User: The target is a DUF6968 domain-containing protein from Acetobacteraceae: MIATRVYEVDGRPELRVAIEQPIMEENGNWFCGYEIQGPKTSIKGSFGGADALQALILAIYAIRLKLELSDEYLEGRLSLDGAKDHLDLPDPALHPHHPANVEHFRRHAPEA
The starting minibinder is: SRVEAARAFRRFMRSQGALELLPLREEDENGRTVYYPAFLLPVDGRLALVVHPPNLTAEEYAEFEAE

Expert: All structures and binding effects here are computed, not measured.

User: What happens with isoleucine in place of the binder's Phe9 and glutamine in place of its Ala38?

Expert: Predicted affinity decreases sharply, with no reliable pose. In the starting design, our reference, helical Phe9 packs against target Phe105, and Ala38, in the second strand, against target Phe47. Glutamine may be too large and polar there, though neither substitution is tested alone.

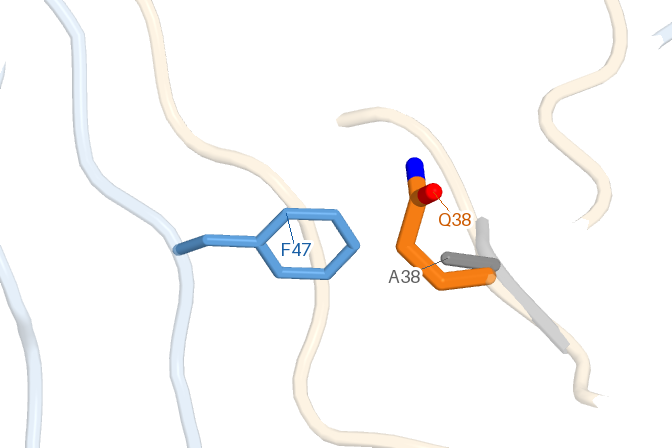
Glutamine in place of Ala38 near target Phe47, overlaid on the reference pose, with old side chains gray, new ones orange and target residues blue. In every panel, a dashed line is a polar contact in that particular model; the text counts only contacts that most of the models share.

User: And methionine in place of Phe12, tryptophan in place of Arg25 and histidine in place of Leu40?

Expert: These are predicted to diminish binding greatly, leaving the pose uncertain. Arg25, in the first strand, forms a salt bridge with target Glu25, packs against target Phe31 and hydrogen-bonds to target Ser46. Tryptophan cannot supply that charge. Helical Phe12 normally meets target His108, Ala109 and Pro110, while second-strand Leu40 has no lasting contact.

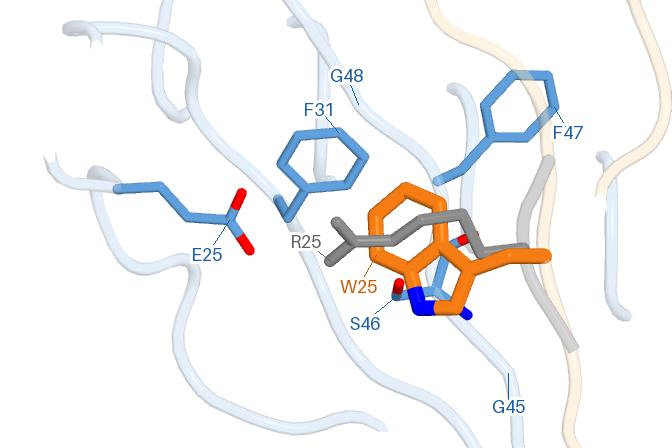
Tryptophan in place of Arg25, overlaid near target Glu25, Phe31 and Ser46.

User: What about leucine in place of Glu26, isoleucine in place of Val43 and isoleucine in place of Ala48?

Expert: Predicted affinity decreases steeply, and placement is unresolved. First-strand Glu26 hydrogen-bonds to target Tyr34 and pairs with target Lys66, neither of which leucine's side chain can do. Binder Val43 and Ala48, in the second and third strands, touch target Leu94, where extra bulk may crowd.

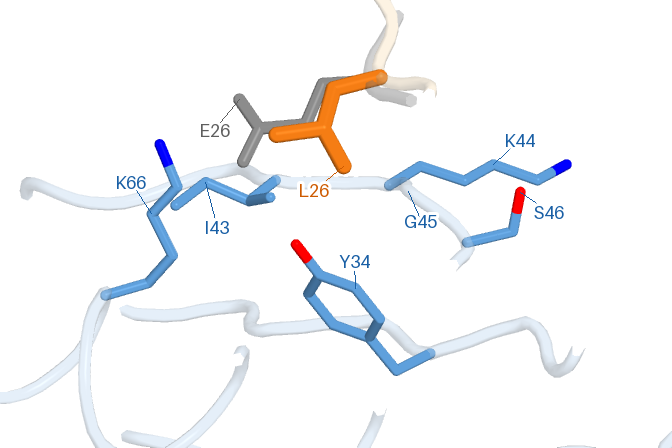
Leucine in place of Glu26, overlaid near target Tyr34 and Lys66.

User: Aspartate in place of Glu26, tryptophan in place of Tyr36 and tryptophan in place of Arg46?

Expert: The variant is predicted to diminish binding, without a dependable pose. Aspartate keeps the charge but may fall short of target Lys66, to which second-strand Tyr36 also hydrogen-bonds. Third-strand Arg46 only grazes target Ala93.

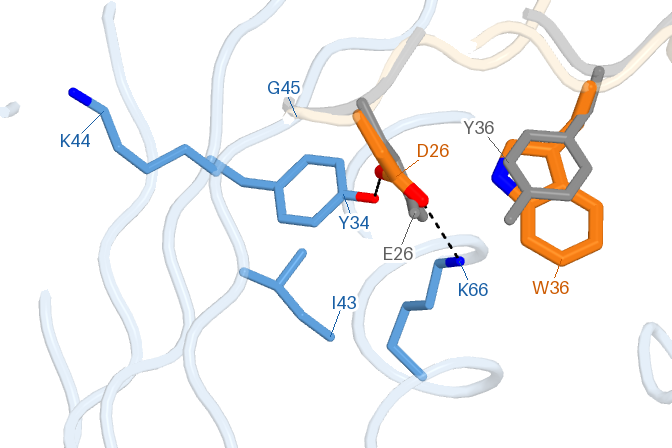
Aspartate in place of Glu26 and tryptophan in place of Tyr36, near target Tyr34 and Lys66.

User: How about isoleucine in place of Pro23 and tryptophan in place of Glu26?

Expert: Predicted affinity decreases greatly, and the pose is doubtful. Tryptophan removes the acid facing target Lys66. Binder Pro23 only brushes target Phe31 and Ser46 through Gly48, but its ring may shape the first strand.

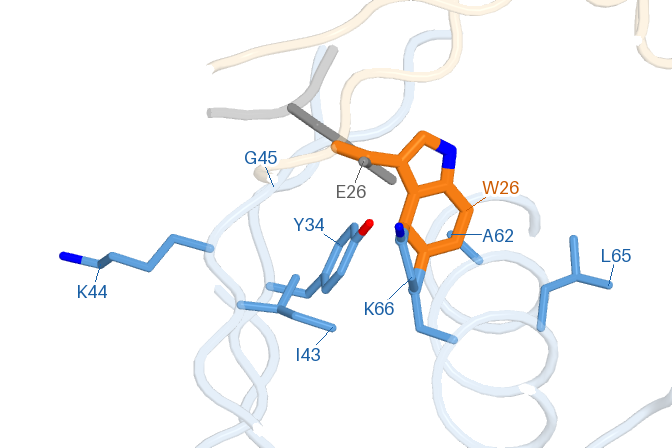
Tryptophan in place of Glu26, near target Tyr34 and Lys66.

User: Leucine in place of both Phe9 and Phe12?

Expert: Predicted affinity is essentially unchanged. Binder Leu9 loses target Phe105, while Leu12 takes it up instead of target His108 through Pro110. Neither aromatic ring seems essential, but the reference stays.

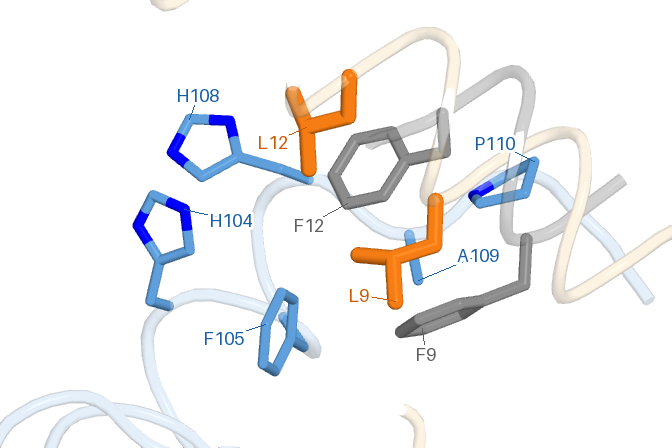
Leucine in place of Phe9 and Phe12, near target Phe105 and His108.

User: What of isoleucine in place of Phe12, tryptophan in place of Gln16 and histidine in place of Leu41?

Expert: Binding is predicted to hold steady. Binder Ile12 merely skims target Pro110. Helical position 16 goes from brushing target His104 to packing against target Phe105 and His108, and second-strand position 41, previously unengaged, hydrogen-bonds to His104. Gains may offset losses, and the reference stands.

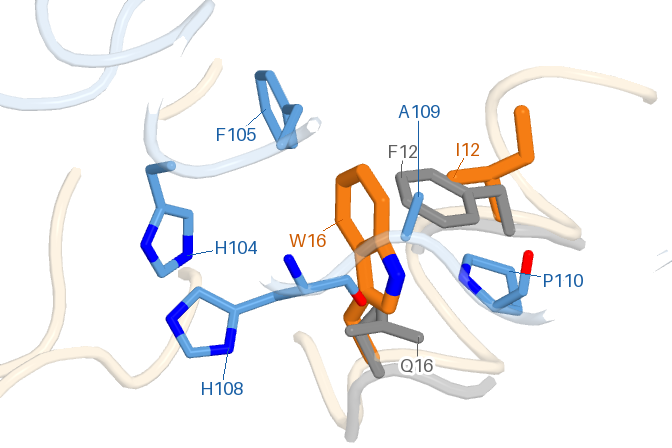
Isoleucine in place of Phe12 and tryptophan in place of Gln16, near target Phe105, His108 and Pro110.

User: Tyrosine in place of Phe12 and proline in place of Val51?

Expert: Predicted affinity stays level, so neither is kept. Binder Tyr12 loses its hold on the target, suggesting that this helix contact is dispensable. In the third strand, proline packs against target Leu65 as valine does.

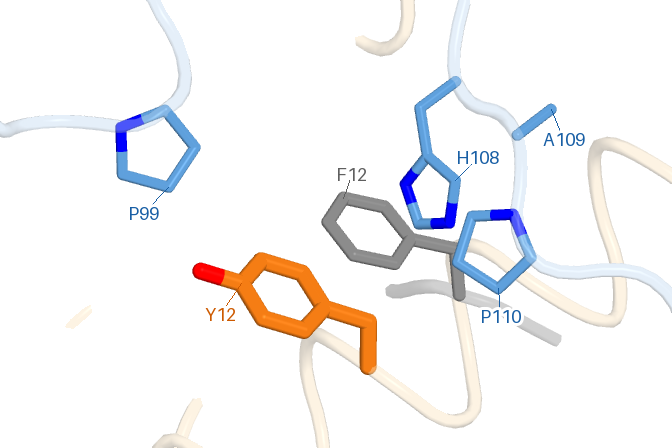
Tyrosine in place of Phe12, near target His108 and Pro110.

User: Threonine in place of Arg25, serine in place of Leu40 and isoleucine in place of Ala48?

Expert: This is predicted to diminish binding severely, with no trustworthy pose. Short, neutral threonine cannot form the salt bridge to target Glu25. Isoleucine could also crowd target Ala93 and Leu94, and serine might loosen the binder's fold.

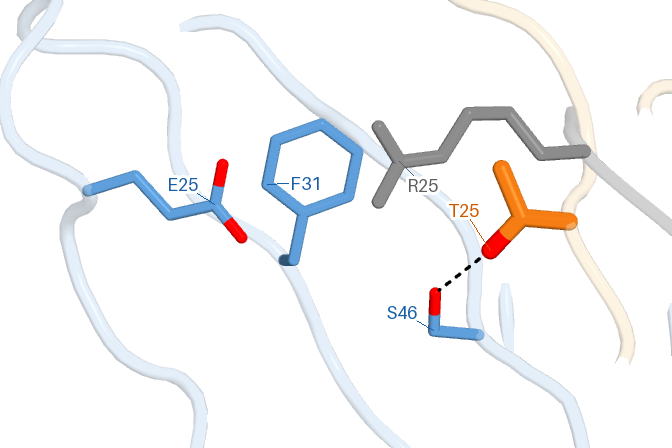
Threonine in place of Arg25, near target Glu25, Phe31 and Ser46.

User: And lysine in place of Leu24 with isoleucine in place of Leu41?

Expert: Predicted affinity decreases, and the arrangement is uncertain. First-strand Leu24 nestles against target Tyr34, Phe47 and Ala62, a hydrophobic patch where a charge is probably costly. Binder Leu41 has no stable contact to lose.

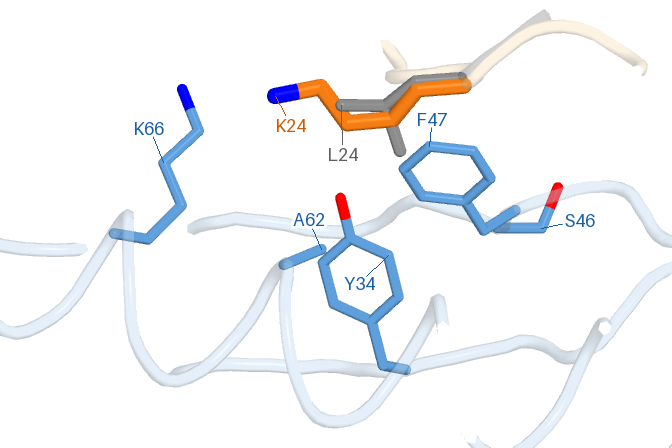
Lysine in place of Leu24, near target Tyr34, Phe47 and Ala62.

User: Tyrosine in place of Phe12, tyrosine in place of Arg25 and glycine in place of Glu27?

Expert: Together they are predicted to diminish binding sharply, leaving no clear pose. Tyr12 is tolerated earlier, which points to the first strand. Arg25's charge disappears, and flexible glycine may weaken Glu27's packing and backbone pairing with target Lys44.

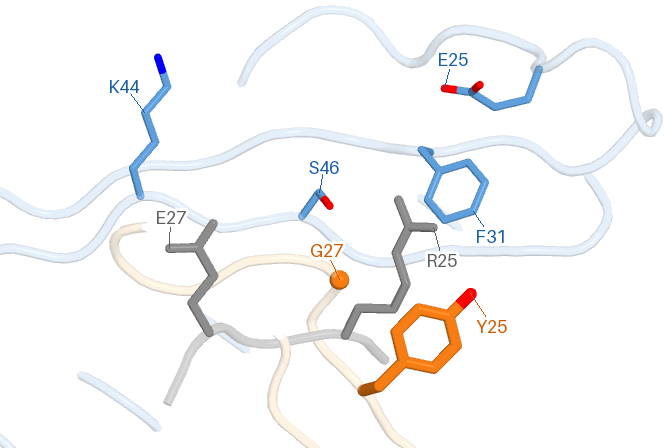
Tyrosine in place of Arg25 and glycine in place of Glu27, near target Glu25 and Lys44.

User: What about serine in place of Ala8 and proline in place of Glu27?

Expert: Predicted affinity decreases dramatically, with placement in doubt. Proline lacks an amide hydrogen and probably disrupts backbone pairing with target Lys44. Helical Ala8 hardly reaches target Pro110, making it the less likely cause.

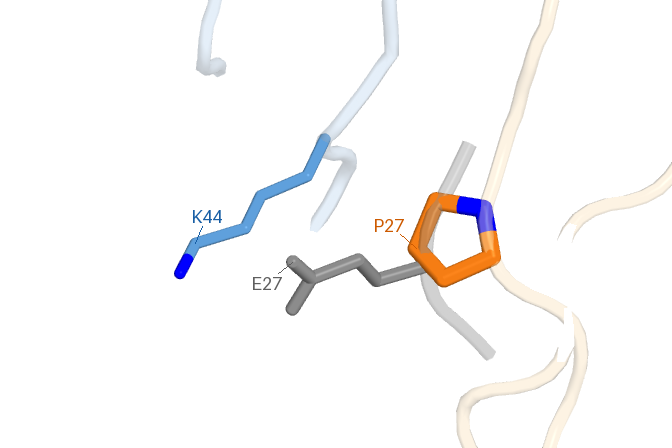
Proline in place of Glu27, near target Lys44.

User: Phenylalanine in place of Tyr36 and glutamate in place of Pro54?

Expert: The pair is predicted to boost binding and becomes the reference. Without the hydroxyl, binder Phe36 only grazes target Lys66, and loop position 54 has no lasting contact before or after. The pose shifts, and binder Glu26 loses its hydrogen bond to target Tyr34. These contacts do not explain the gain.

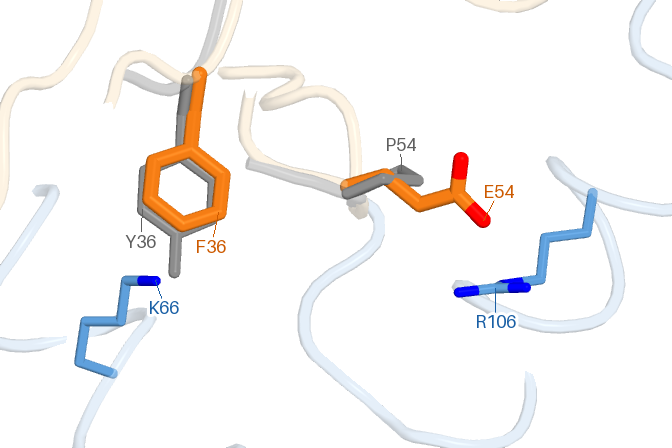
Phenylalanine in place of Tyr36 and glutamate in place of Pro54, with target Lys66 and Arg106.

User: Glutamate in place of Leu21, asparagine in place of Arg25 and histidine in place of Leu41?

Expert: Against the new reference, predicted affinity decreases steeply, and the pose is unreliable. First-strand Leu21 packs against target Phe47 and Leu58, unlikely partners for an acid, and asparagine forfeits the salt bridge to target Glu25. His41 appears earlier without evident harm.

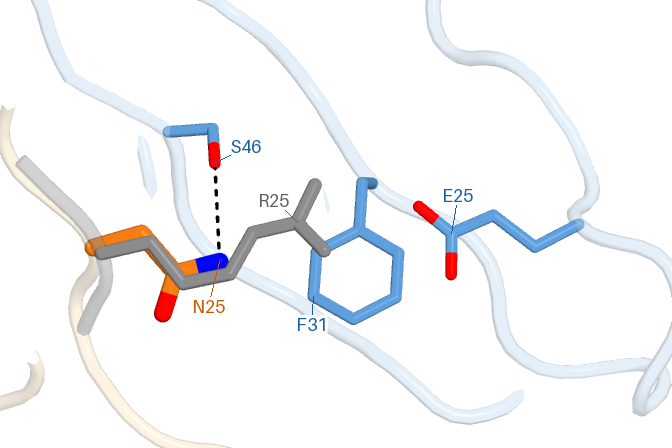
Asparagine in place of Arg25, near target Glu25, Phe31 and Ser46.

User: Serine in place of Arg25, isoleucine in place of Glu26 and phenylalanine in place of Val43?

Expert: They are predicted to diminish binding heavily, with no settled pose. Removing the charges that pair with target Glu25 and Lys66 is the likely reason. Binder Val43 has no persistent contact in this reference.

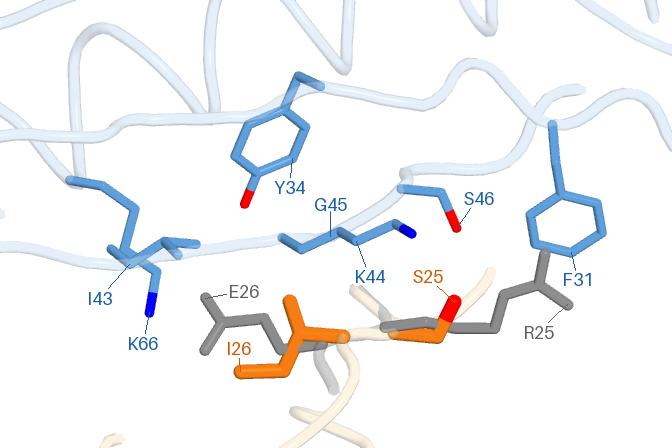
Serine in place of Arg25 and isoleucine in place of Glu26, overlaid near target Ser46 and Lys66.

User: Isoleucine in place of Arg25 and histidine in place of Glu26?

Expert: Predicted affinity again decreases sharply, without a credible pose. Neither side chain can restore those salt bridges, and here no other substitution shares the blame.

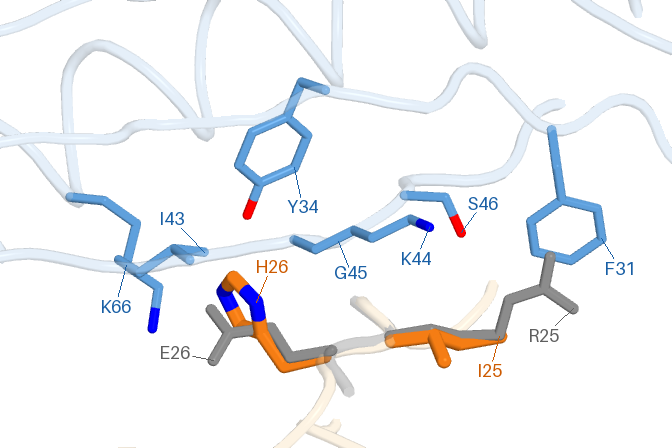
Isoleucine in place of Arg25 and histidine in place of Glu26, overlaid near target Phe31 and Lys66.

User: Tyrosine in place of Leu19, glutamine in place of Glu20 and arginine in place of Pro42?

Expert: This variant is predicted to boost binding greatly and becomes the reference. First-strand position 20, previously unengaged, now hydrogen-bonds to target Gln54, while positions 19 and 42 still lack stable contacts. As the pose shifts, binder Pro23 packs against target Phe31 and Gly48 and gains a backbone hydrogen bond to Gly48. Binder Leu21 and Leu22 release target Leu58 and Asn29, respectively. Longer strand pairing may explain the gain, but no single substitution can be credited.

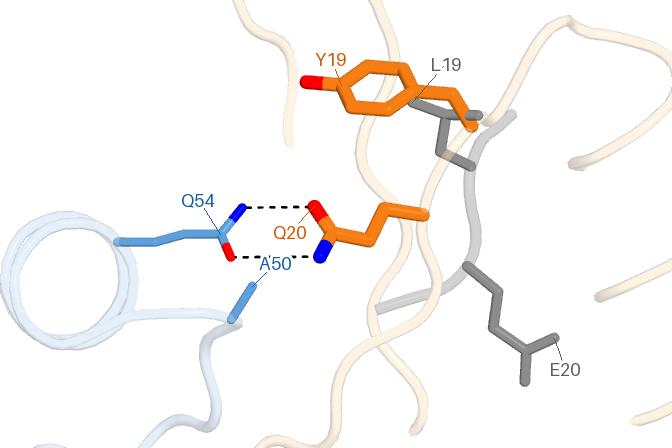
Glutamine in place of Glu20 and tyrosine in place of Leu19, near target Ala50 and Gln54.

User: Leucine in place of Met13, valine in place of Pro23 and glutamate in place of Arg25?

Expert: Predicted affinity decreases severely, and the pose is uncertain. Glutamate probably repels target Glu25. Valine may disturb Pro23's fit against target Phe31 and Gly48, and leucine may alter helical Met13's packing on target Phe105.

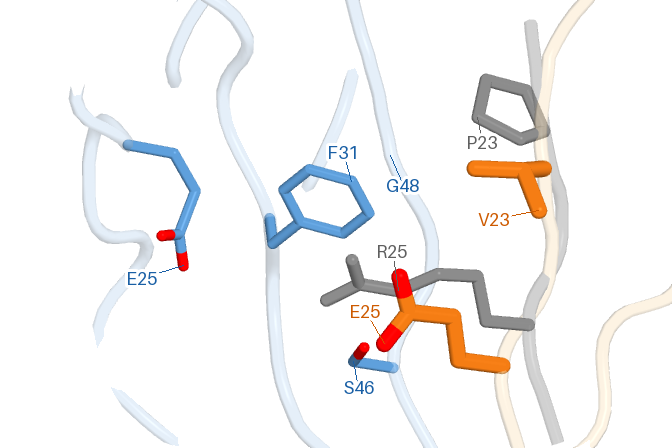
Glutamate in place of Arg25 and valine in place of Pro23, near target Glu25, Phe31 and Gly48.

User: Which design comes out best, and what does this target want?

Expert: The best carries Tyr19, Gln20, Phe36, Arg42 and Glu54, with a confidently modelled interface and far higher predicted affinity than the start: SRVEAARAFRRFMRSQGAYQLLPLREEDENGRTVYFPAFLLRVDGRLALVVHPENLTAEEYAEFEAE

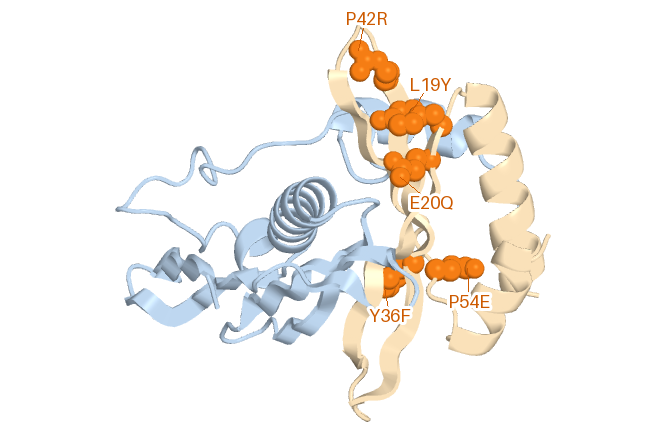
The final complex, with the target pale blue, the binder pale orange and substituted side chains as orange spheres.

The predictions favor a binder strand whose Pro23, Arg25 and Glu27 pair backbone to backbone with target Gly48, Ser46 and Lys44. They favor arginine at 25 and glutamate at 26, facing target Glu25 and Lys66; every variant replacing either fares worse, though always alongside other substitutions. Nonpolar binder Leu24, Ala38 and Leu49 cover target Phe47, small Ala48 meets target Leu94, and the amide of binder Gln20 suits target Gln54.

Helix positions 9 and 12 appear forgiving, and Tyr36's hydroxyl is unnecessary. The predictions argue against charges at 21 or 24, proline or glycine at 27, and added bulk at 38 or 48.